A leucine stands exposed on an otherwise largely acidic helix of PqqD, the peptide chaperone of bacterial pyrroloquinoline quinone biosynthesis, and a nanobody was modelled against the surface around it. All structures and binding changes here came from a computational model judging predicted interfaces, and none was measured.

Target sequence: MPDTSATWRPRLASKARLRWDNVEKRHMLVFPEAALLLNETAAEILKLCDGERTVEEIVNTLAHQFVGTDRTLMAEEVMDLLTRIRTRGLLET

Starting nanobody: EVQLVESGGGLVQAGGSLRLFCAASGFSFSDYMMAWLRQAPGKRREWVALIFVSGNTRYADSVKDRFTISRDNAKNTVSLQMNSLKPEDTAIYFCARVEFGRVELWGQGTQVTVSS

Backbone model:
Amino acid sequence: MPDTSATWRPRLASKARLRWDNVEKRHMLVFPEAALLLNETAAEILKLCDGERTVEEIVNTLAHQFVGTDRTLMAEEVMDLLTRIRTRGLLET
Amino acid sequence: EVQLVESGGGLVQAGGSLRLFCAASGFSFSDYMMAWLRQAPGKRREWVALIFVSGNTRYADSVKDRFTISRDNAKNTVSLQMNSLKPEDTAIYFCARVEFGRVELWGQGTQVTVSS
Repeated sequence: MPDTSATWRPRLASKARLRWDNVEKRHMLVFPEAALLLNETAAEILKLCDGERTVEEIVNTLAHQFVGTDRTLMAEEVMDLLTRIRTRGLLET
Repeated sequence: EVQLVESGGGLVQAGGSLRLFCAASGFSFSDYMMAWLRQAPGKRREWVALIFVSGNTRYADSVKDRFTISRDNAKNTVSLQMNSLKPEDTAIYFCARVEFGRVELWGQGTQVTVSS
């Protein structure tokens, strides 16, 4: 499996959209079959999944945005989320 | 109200075992990465064990193969099984909620003392 933080450029699947719902006051990942409620961490990571950034670049962006982070731990947190979302079929293959 | 409450600490002889528990309330527990950290006298707090939302785990080298972190999302608890305890494991142990690679919520801690 060739996916690494330096080479993988995650992109949300075309069927999935990240939405802020003003009525529910929540970020959601919406696709034809359902909507997934997101915590703030998941929402911020998925905002950066446009196919233009490697995982390393995503982690760098978040580390600058959220001061005082353990960068290695944040990278693992990002990979944990992306793996879960990919397993649901919600990232481009 | 949002809180984490640790329990299960105490005095134990070297080579013994102890299980710590952390009860979480006031937030959607299953959506968060959780951790145990510890602070020995005169030392900085250090990561001990982490459990991700996926259920995957990570351990500090000093506790690997002796400690096991687990979570029960139905009961909103995280636990730490500590086996083969050594005097150097003596510390206050803290349950923590982690977001963006940092601790966002702490418990008050529970004392573990390992006598030789």

Numbering runs sequentially along each chain, without an antibody scheme. The leucine was target L73, on a helix with M74, E76, E77, D80 and R84. The site also took in the target's F66 to D70 loop, a second helix bearing E40, T41 and E44, and nearby R26, L37 and N39. A script chose the substitutions, and each round was compared with the parent sequence, meaning the best design up to that point.

## Round 1: M33N

Binder M33, in CDR1, packed against target L73. M33N was expected to weaken the complex, and it was not kept.

The asparagine hydrogen-bonded to target E77 but gave up the leucine contact. Elsewhere, the backbone of binder F100 gained bonds to target T41 and T69, while that of binder S54 lost its bond to target D80. In this setting, the polar gains apparently did not repay the losses.

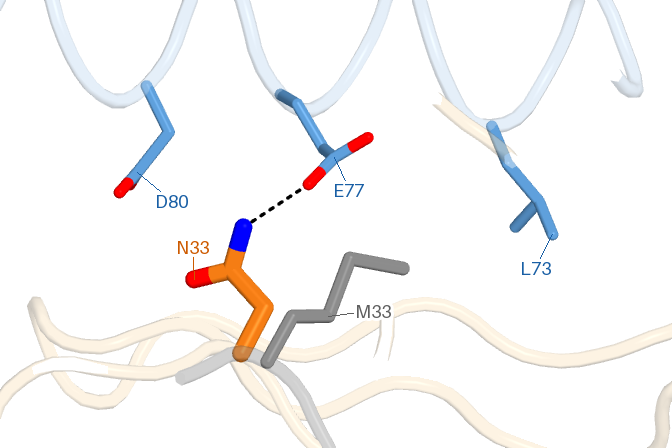
M33N beside target L73, E77 and D80, with the old side chain gray, the new one orange and the target's residues blue. Throughout, dashed lines are the polar contacts of just the one model drawn; the text counts only contacts that most of the models share.

## Round 2: E99T and F100I

In CDR3, E99 only grazed target T41 and E77, whereas F100 lay against T41, E44, L62, F66 and M74 and bonded to E77 through its backbone. Together, E99T and F100I seemed to leave predicted affinity lower, and the parent sequence stayed.

Isoleucine reached the same residues, and threonine remained marginal. However, binder W47 came off target L73, binder F52 came off E77, and the S54 backbone bond was lost. A smaller, branched side chain may have seated the binder differently, though neither substitution was tested alone.

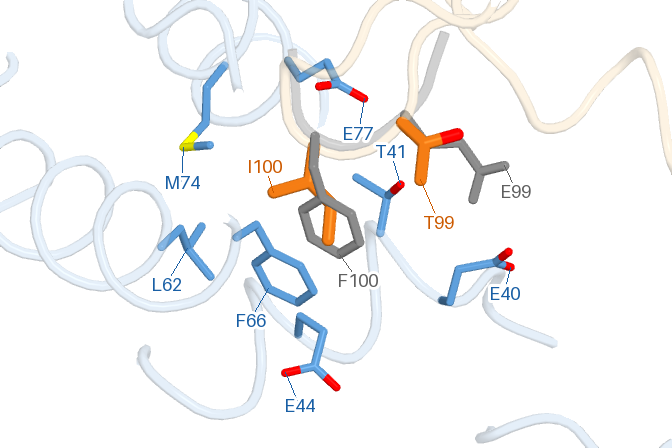
F100I and E99T with target E40, T41, E44, L62, F66, M74 and E77.

## Round 3: F52Y, R58I and R102K

In CDR2, F52 rested on target E76, E77 and D80, and R58 formed a salt bridge with E76. In CDR3, R102 lay along target F66, G68 and T69 and hydrogen-bonded to the V67 backbone. With F52Y, R58I and R102K, the binder's modelled hold loosened sharply, and all were discarded.

No reliable pose emerged. Isoleucine cannot form a salt bridge, and lysine lacks arginine's flat hydrogen-bonding group, so there were several plausible causes.

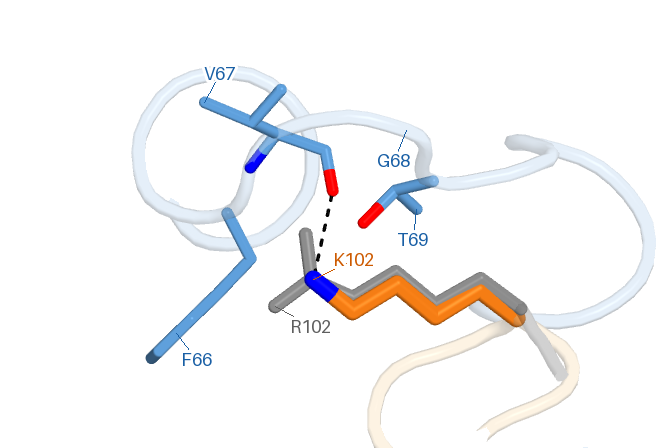
R102K beside target F66, V67, G68 and T69.

## Round 4: G101N

The backbone of G101, in CDR3, hydrogen-bonded to target E77 and to the backbone of D70. The predicted interface for G101N was far worse than that of the parent sequence, which remained in place.

The variant could not be placed with confidence. With the backbone so close to the target, there was probably too little room for an asparagine.

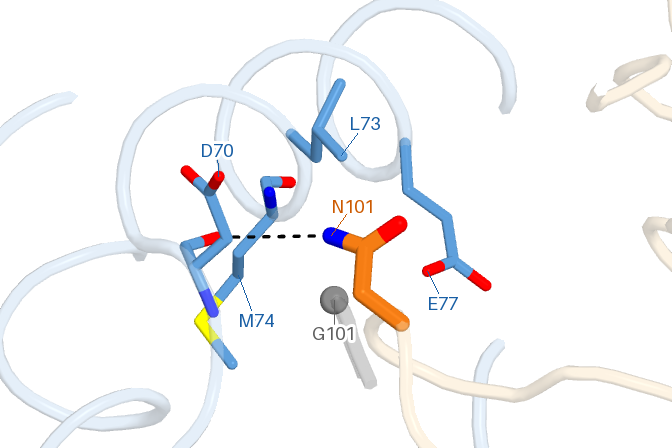
G101N among target D70, L73, M74 and E77.

## Round 5: D31T and L50M

D31, in CDR1, made a backbone hydrogen bond to target N39, and L50, in CDR2, packed on target L73. With D31T and L50M, the parent sequence was outperformed in the prediction, and both were carried forward.

Threonine kept the backbone bond and added packing against target L37 and L38, while binder Y32 settled against N39. Methionine still covered L73. Trading a carboxylate for a partly nonpolar side chain plausibly suited the two leucines, but the gain belonged to the pair.

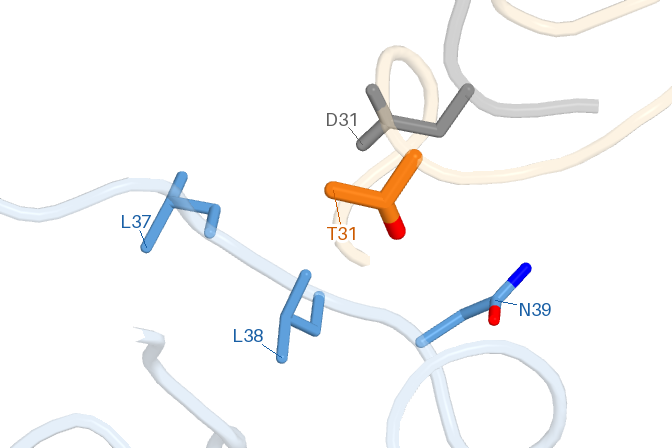
D31T beside target L37, L38 and N39.

## Round 6: V53F, F100P and R102G

V53, in CDR2, touched target R84. F100 occupied the patch around target T41, F66 and M74, and R102 followed the target's V67 to T69 stretch. The computed affinity of the V53F, F100P and R102G variant came out far behind, and it was dropped.

It had no dependable pose. Proline removes both the aromatic ring and a backbone NH, and glycine removes the side chain altogether, so CDR3 may have lost its footing.

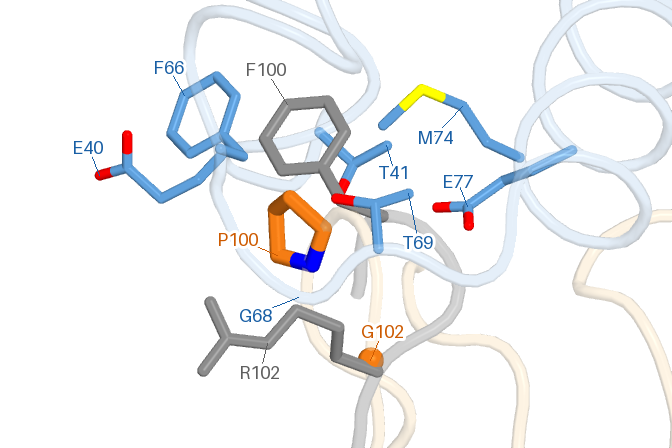
F100P and R102G laid onto the earlier design's pose, with target E40, T41, F66, G68, T69, M74 and E77.

## Round 7: G101N in the current parent sequence

G101 still bonded to target E77 through its backbone. G101N was again expected to weaken the complex greatly, and glycine stayed.

Once more the model found no convincing placement. The repeat suggested a local constraint that the substitutions at binder positions 31 and 50 had not relieved.

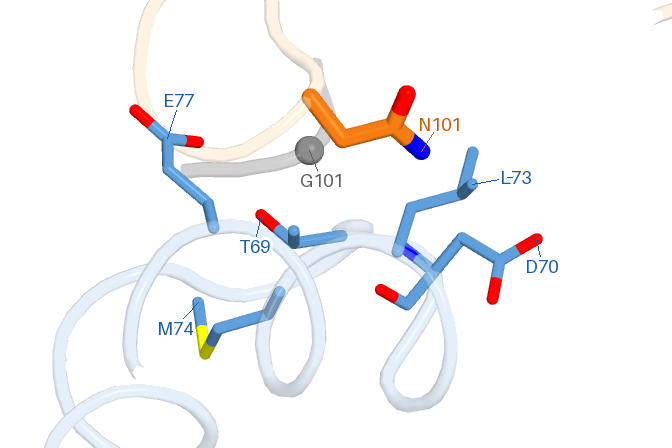
G101N with target T69, D70, L73, M74 and E77.

## Round 8: F100W

Binder F100 packed against target T41, E44, L62, F66 and M74, with a backbone bond to E77. F100W appeared to leave predicted affinity about where it was, so phenylalanine was retained.

Tryptophan preserved those contacts and added a hydrogen bond to T41. The patch seemed to accept a larger aromatic ring without rewarding it, perhaps because the new bond merely replaced one to water.

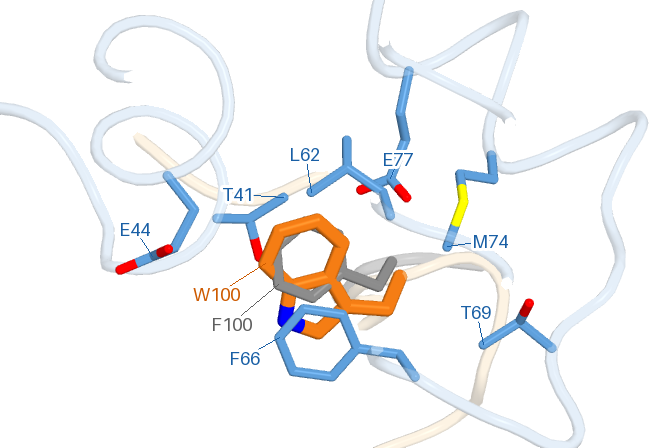
F100W with target T41, E44, L62, F66, T69, M74 and E77.

## Round 9: M33N, G101A and E104I

Binder M33 now only brushed target L73 and E77, G101 kept its backbone bond to E77, and E104 in CDR3 had no stable contact. With M33N, G101A and E104I, the modelled hold tightened, and this became the parent sequence.

Asparagine hydrogen-bonded to E77, alanine kept the backbone bond while packing on target L73 and M74, and isoleucine stayed clear of the target. Binder M50 gained contact with E77 and binder R58 with L73. Against that, binder T31 left target L37, F100 left L62, and E99 drew near the like-charged target E40.

Alanine's methyl group probably filled a small hydrophobic gap. M33N may also have cost less than in round 1, since methionine had little packing left to lose. No substitution could take sole credit.

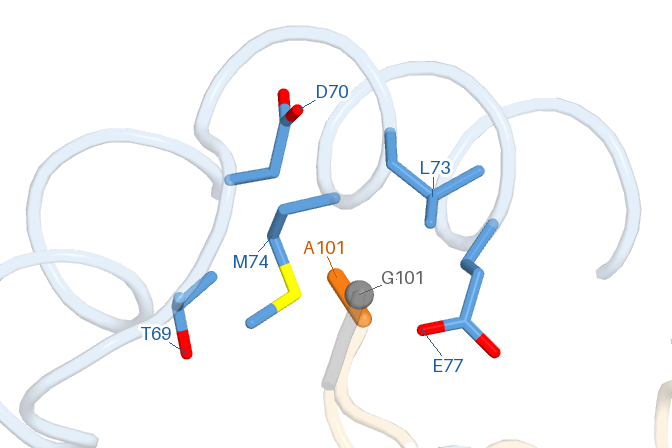
G101A with target T69, D70, L73, M74 and E77.

## Round 10: N33I, F100L and R102E

Binder N33 bonded to target E77. F100 packed on target E40, T41, E44, F66 and M74, with backbone bonds to T41 and T69, and R102 held the V67 backbone. The computed interface for N33I, F100L and R102E was much worse than that of the parent sequence, and none was kept.

No trustworthy pose resulted. The variant had lost two hydrogen-bond donors and a ring while bringing negative charge to an acidic site, any of which could have mattered.

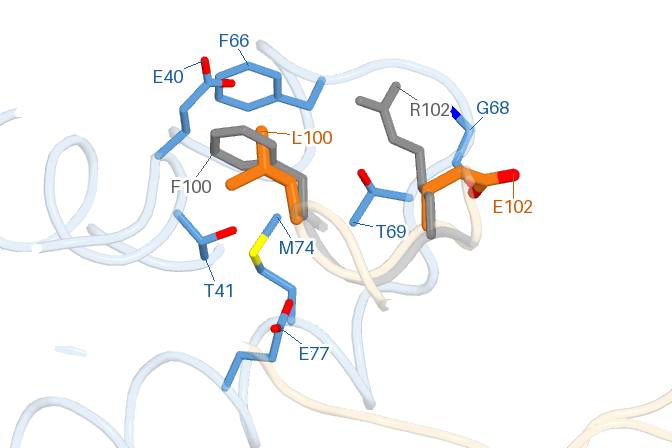
F100L and R102E laid onto the earlier design's pose, with target E40, T41, F66, G68, T69, M74 and E77.

## Round 11: V103P

V103, in CDR3, made no lasting contact with the target. The V103P variant was predicted to outperform the parent sequence, and it took its place.

Proline made no lasting contact either, so the contacts did not explain the gain. Its ring restricts the backbone and may have steadied the neighbouring binder residues 100 to 102.

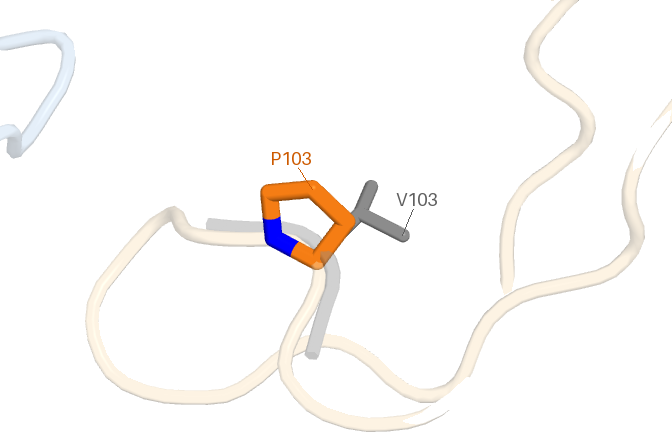
V103P, with no target residue close enough to be drawn.

## Round 12: Y32R, N56S and R102F

Y32, in CDR1, packed on target N39 and hydrogen-bonded to E40. N56, in CDR2, barely reached target D80, while R102 lay along the F66 to T69 loop. The predicted affinity of the Y32R, N56S and R102F variant fell far short, and the parent sequence stood.

Its pose was too uncertain to interpret. Phenylalanine could not have supplied arginine's bond to the target V67 backbone, but the loss of binder Y32 might have counted as much.

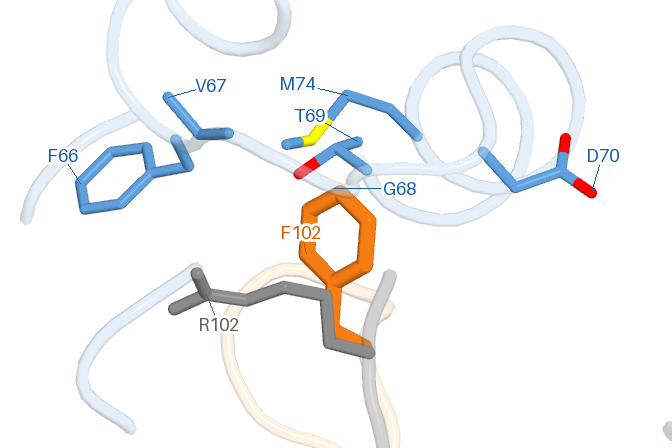
R102F laid onto the earlier design's pose, with target F66, V67, G68, T69, D70 and M74.

## Round 13: F52A

The ring of binder F52 spanned target E76, E77 and D80. F52A was expected to weaken the complex severely and was set aside.

Alanine made no stable contact. Binder N33 and M50 also lost hold of E77, and binder T31 lost a hydrogen bond to target R26. The ring probably both covered the nonpolar stems of the acidic side chains and braced its neighbours.

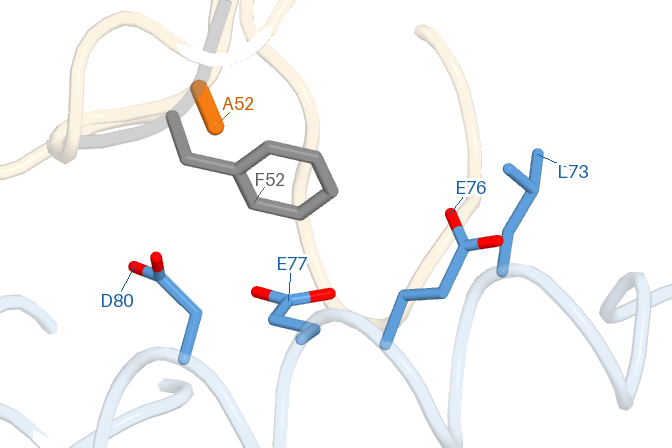
F52A facing target L73, E76, E77 and D80.

## Round 14: N56R

Binder N56 sat at the rim, scarcely touching target D80. N56R seemed to leave computed affinity roughly unchanged and was not adopted.

Arginine only skimmed target E76 and D80. A positive charge near an acidic helix apparently offered little while it remained loosely engaged.

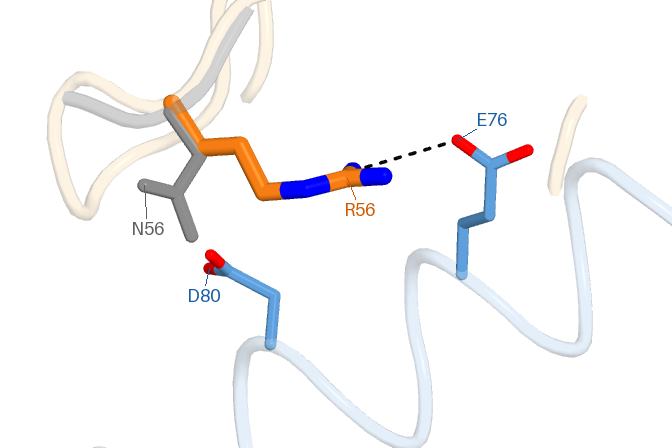
N56R near target E76 and D80.

## Round 15: S28Q, F52N and F100R

S28, in CDR1, grazed target R26 and L37. F52 covered the acidic helix, and F100 packed on target E40, T41, E44 and F66. With S28Q, F52N and F100R, the predicted hold loosened greatly, and the parent sequence stayed.

Glutamine packed on L37, but asparagine barely reached target D80. Arginine formed a salt bridge with E40 and kept the F66 contact and backbone bonds, while losing the packing on T41 and E44. Binder A101 gained a backbone bond to target D70, but M50 left E77 and S54 left R84. The new polar contacts seemed a poor exchange for two rings, and round 13 suggested that losing F52 could have sufficed.

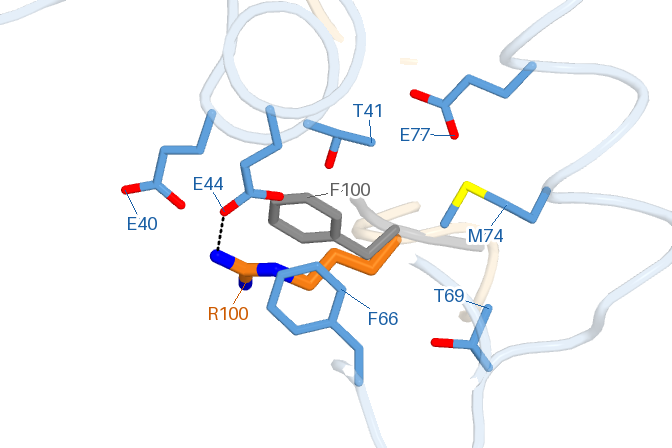
F100R with target E40, T41, E44, F66, T69, M74 and E77.

## Round 16: S28T and S54Q

Binder S28 was peripheral to target R26 and L37, while S54, in CDR2, hydrogen-bonded to D80 and touched R84. The modelled interface for S28T and S54Q was far poorer than that of the parent sequence, and both were dropped.

Threonine remained peripheral. Glutamine kept the R84 contact but lost the D80 bond, perhaps because it was too long to bond where the serine hydroxyl had. That made S54Q the likelier cause, though it was not isolated.

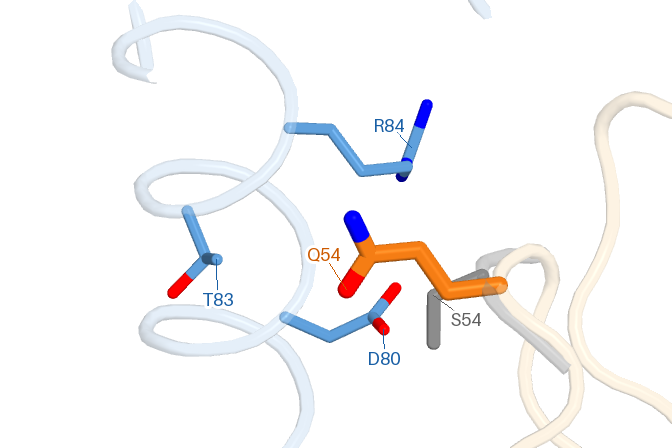
S54Q beside target D80, T83 and R84.

## Round 17: S54K, F100Y and A101W

Binder S54 bonded to target D80, F100 lay between the E40 helix and F66, and A101 nestled against target L73 and M74. Set against S54K, F100Y and A101W, the parent sequence was predicted to be much the better binder, and it was kept.

The model could not settle on a pose. Tryptophan in a space that had suited alanine was an obvious suspect, so the round said little about tyrosine at position 100.

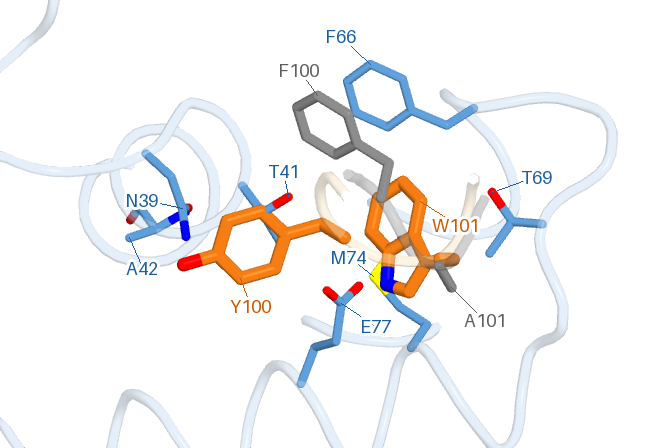
F100Y and A101W laid onto the earlier design's pose, with target N39, T41, A42, F66, T69, M74 and E77.

## Round 18: A101I

Binder A101 packed on target L73 and M74 and made a backbone bond to E77. The computed affinity of A101I came out far behind, and alanine stayed.

Isoleucine moved to the patch F100 had occupied, packing on target E40, T41, E44 and F66. F100 shifted from E40 and E44 to E77, binder M50 lost E77, and binder R102 formed a salt bridge with E40. The branched side chain apparently could not fit the original gap and pushed CDR3 out of register.

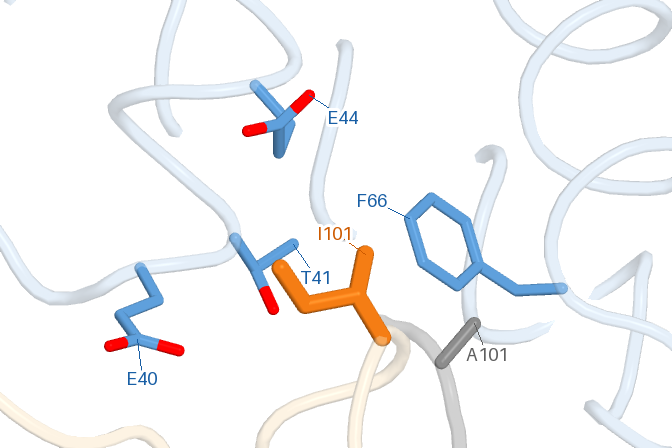
A101I with the old binder laid onto the new pose, beside target E40, T41, E44 and F66.

## Round 19: Y32F, V53F and N56R

Binder Y32 touched target N39 and bonded to E40, V53 packed on R84, and N56 hovered near D80. Y32F, V53F and N56R together were expected to weaken the complex greatly, and they were not kept.

Binder F32 packed on target R26 and N39 but lacked the hydroxyl for E40. F53 added contact with target L81, and R56 formed a salt bridge with E76. Since N56R alone had been neutral, the lost hydrogen bond or the bulk at position 53 seemed more likely responsible, although the contacts did not explain so large a drop.

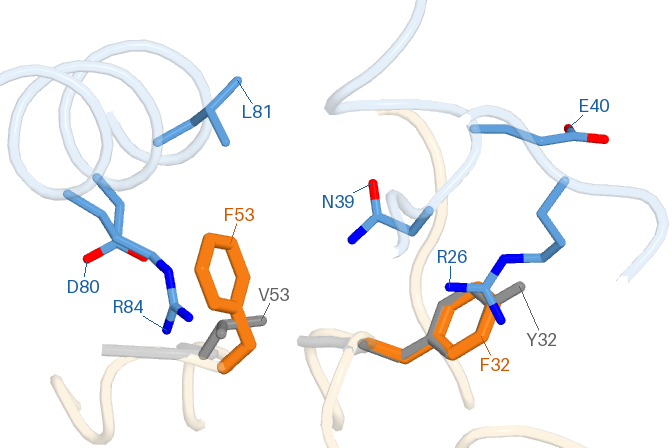
V53F and Y32F with target R26, N39, E40, D80, L81 and R84.

## The final design

The best design came from round 11 and carried D31T, M33N, L50M, G101A, V103P and E104I. It had a confidently modelled interface and was predicted to bind far better than the starting nanobody.

Final sequence: EVQLVESGGGLVQAGGSLRLFCAASGFSFSTYNMAWLRQAPGKRREWVAMIFVSGNTRYADSVKDRFTISRDNAKNTVSLQMNSLKPEDTAIYFCARVEFARPILWGQGTQVTVSS

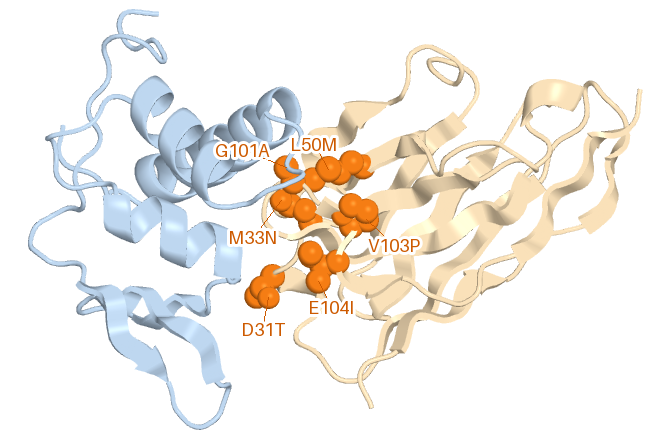
The whole final complex, with the target pale blue, the binder pale orange and side chains that differ from the start as orange spheres.

## What the target wanted

On the target's acidic helix, the predictions favored nonpolar cover with a few well-placed polar groups. Binder W47, M50 and R58 surrounded L73, and the F52 ring lay across E76, E77 and D80. Binder N33, S54 and R58 paired with target E77, D80 and E76 respectively, although N33 appeared in an improvement only alongside other substitutions.

In CDR3, they favored phenylalanine or tryptophan at position 100, against target T41, E44 and F66, and a very small residue at 101, with alanine reaching L73 and M74. Proline was favored at 103. Arginine at 102 held the target loop, and every variant replacing it lost its pose, though always with other changes present. In CDR1, the best design set T31 against target R26, L37 and N39, and the Y32 hydroxyl against E40.

The predictions argued most clearly against removing the ring at 52 or exceeding alanine's size at 101. Less directly, they discouraged lengthening S54, dropping the Y32 hydroxyl or making position 100 nonaromatic. Despite the target's acidity, added arginines brought no predicted gain, even in variants where they formed salt bridges.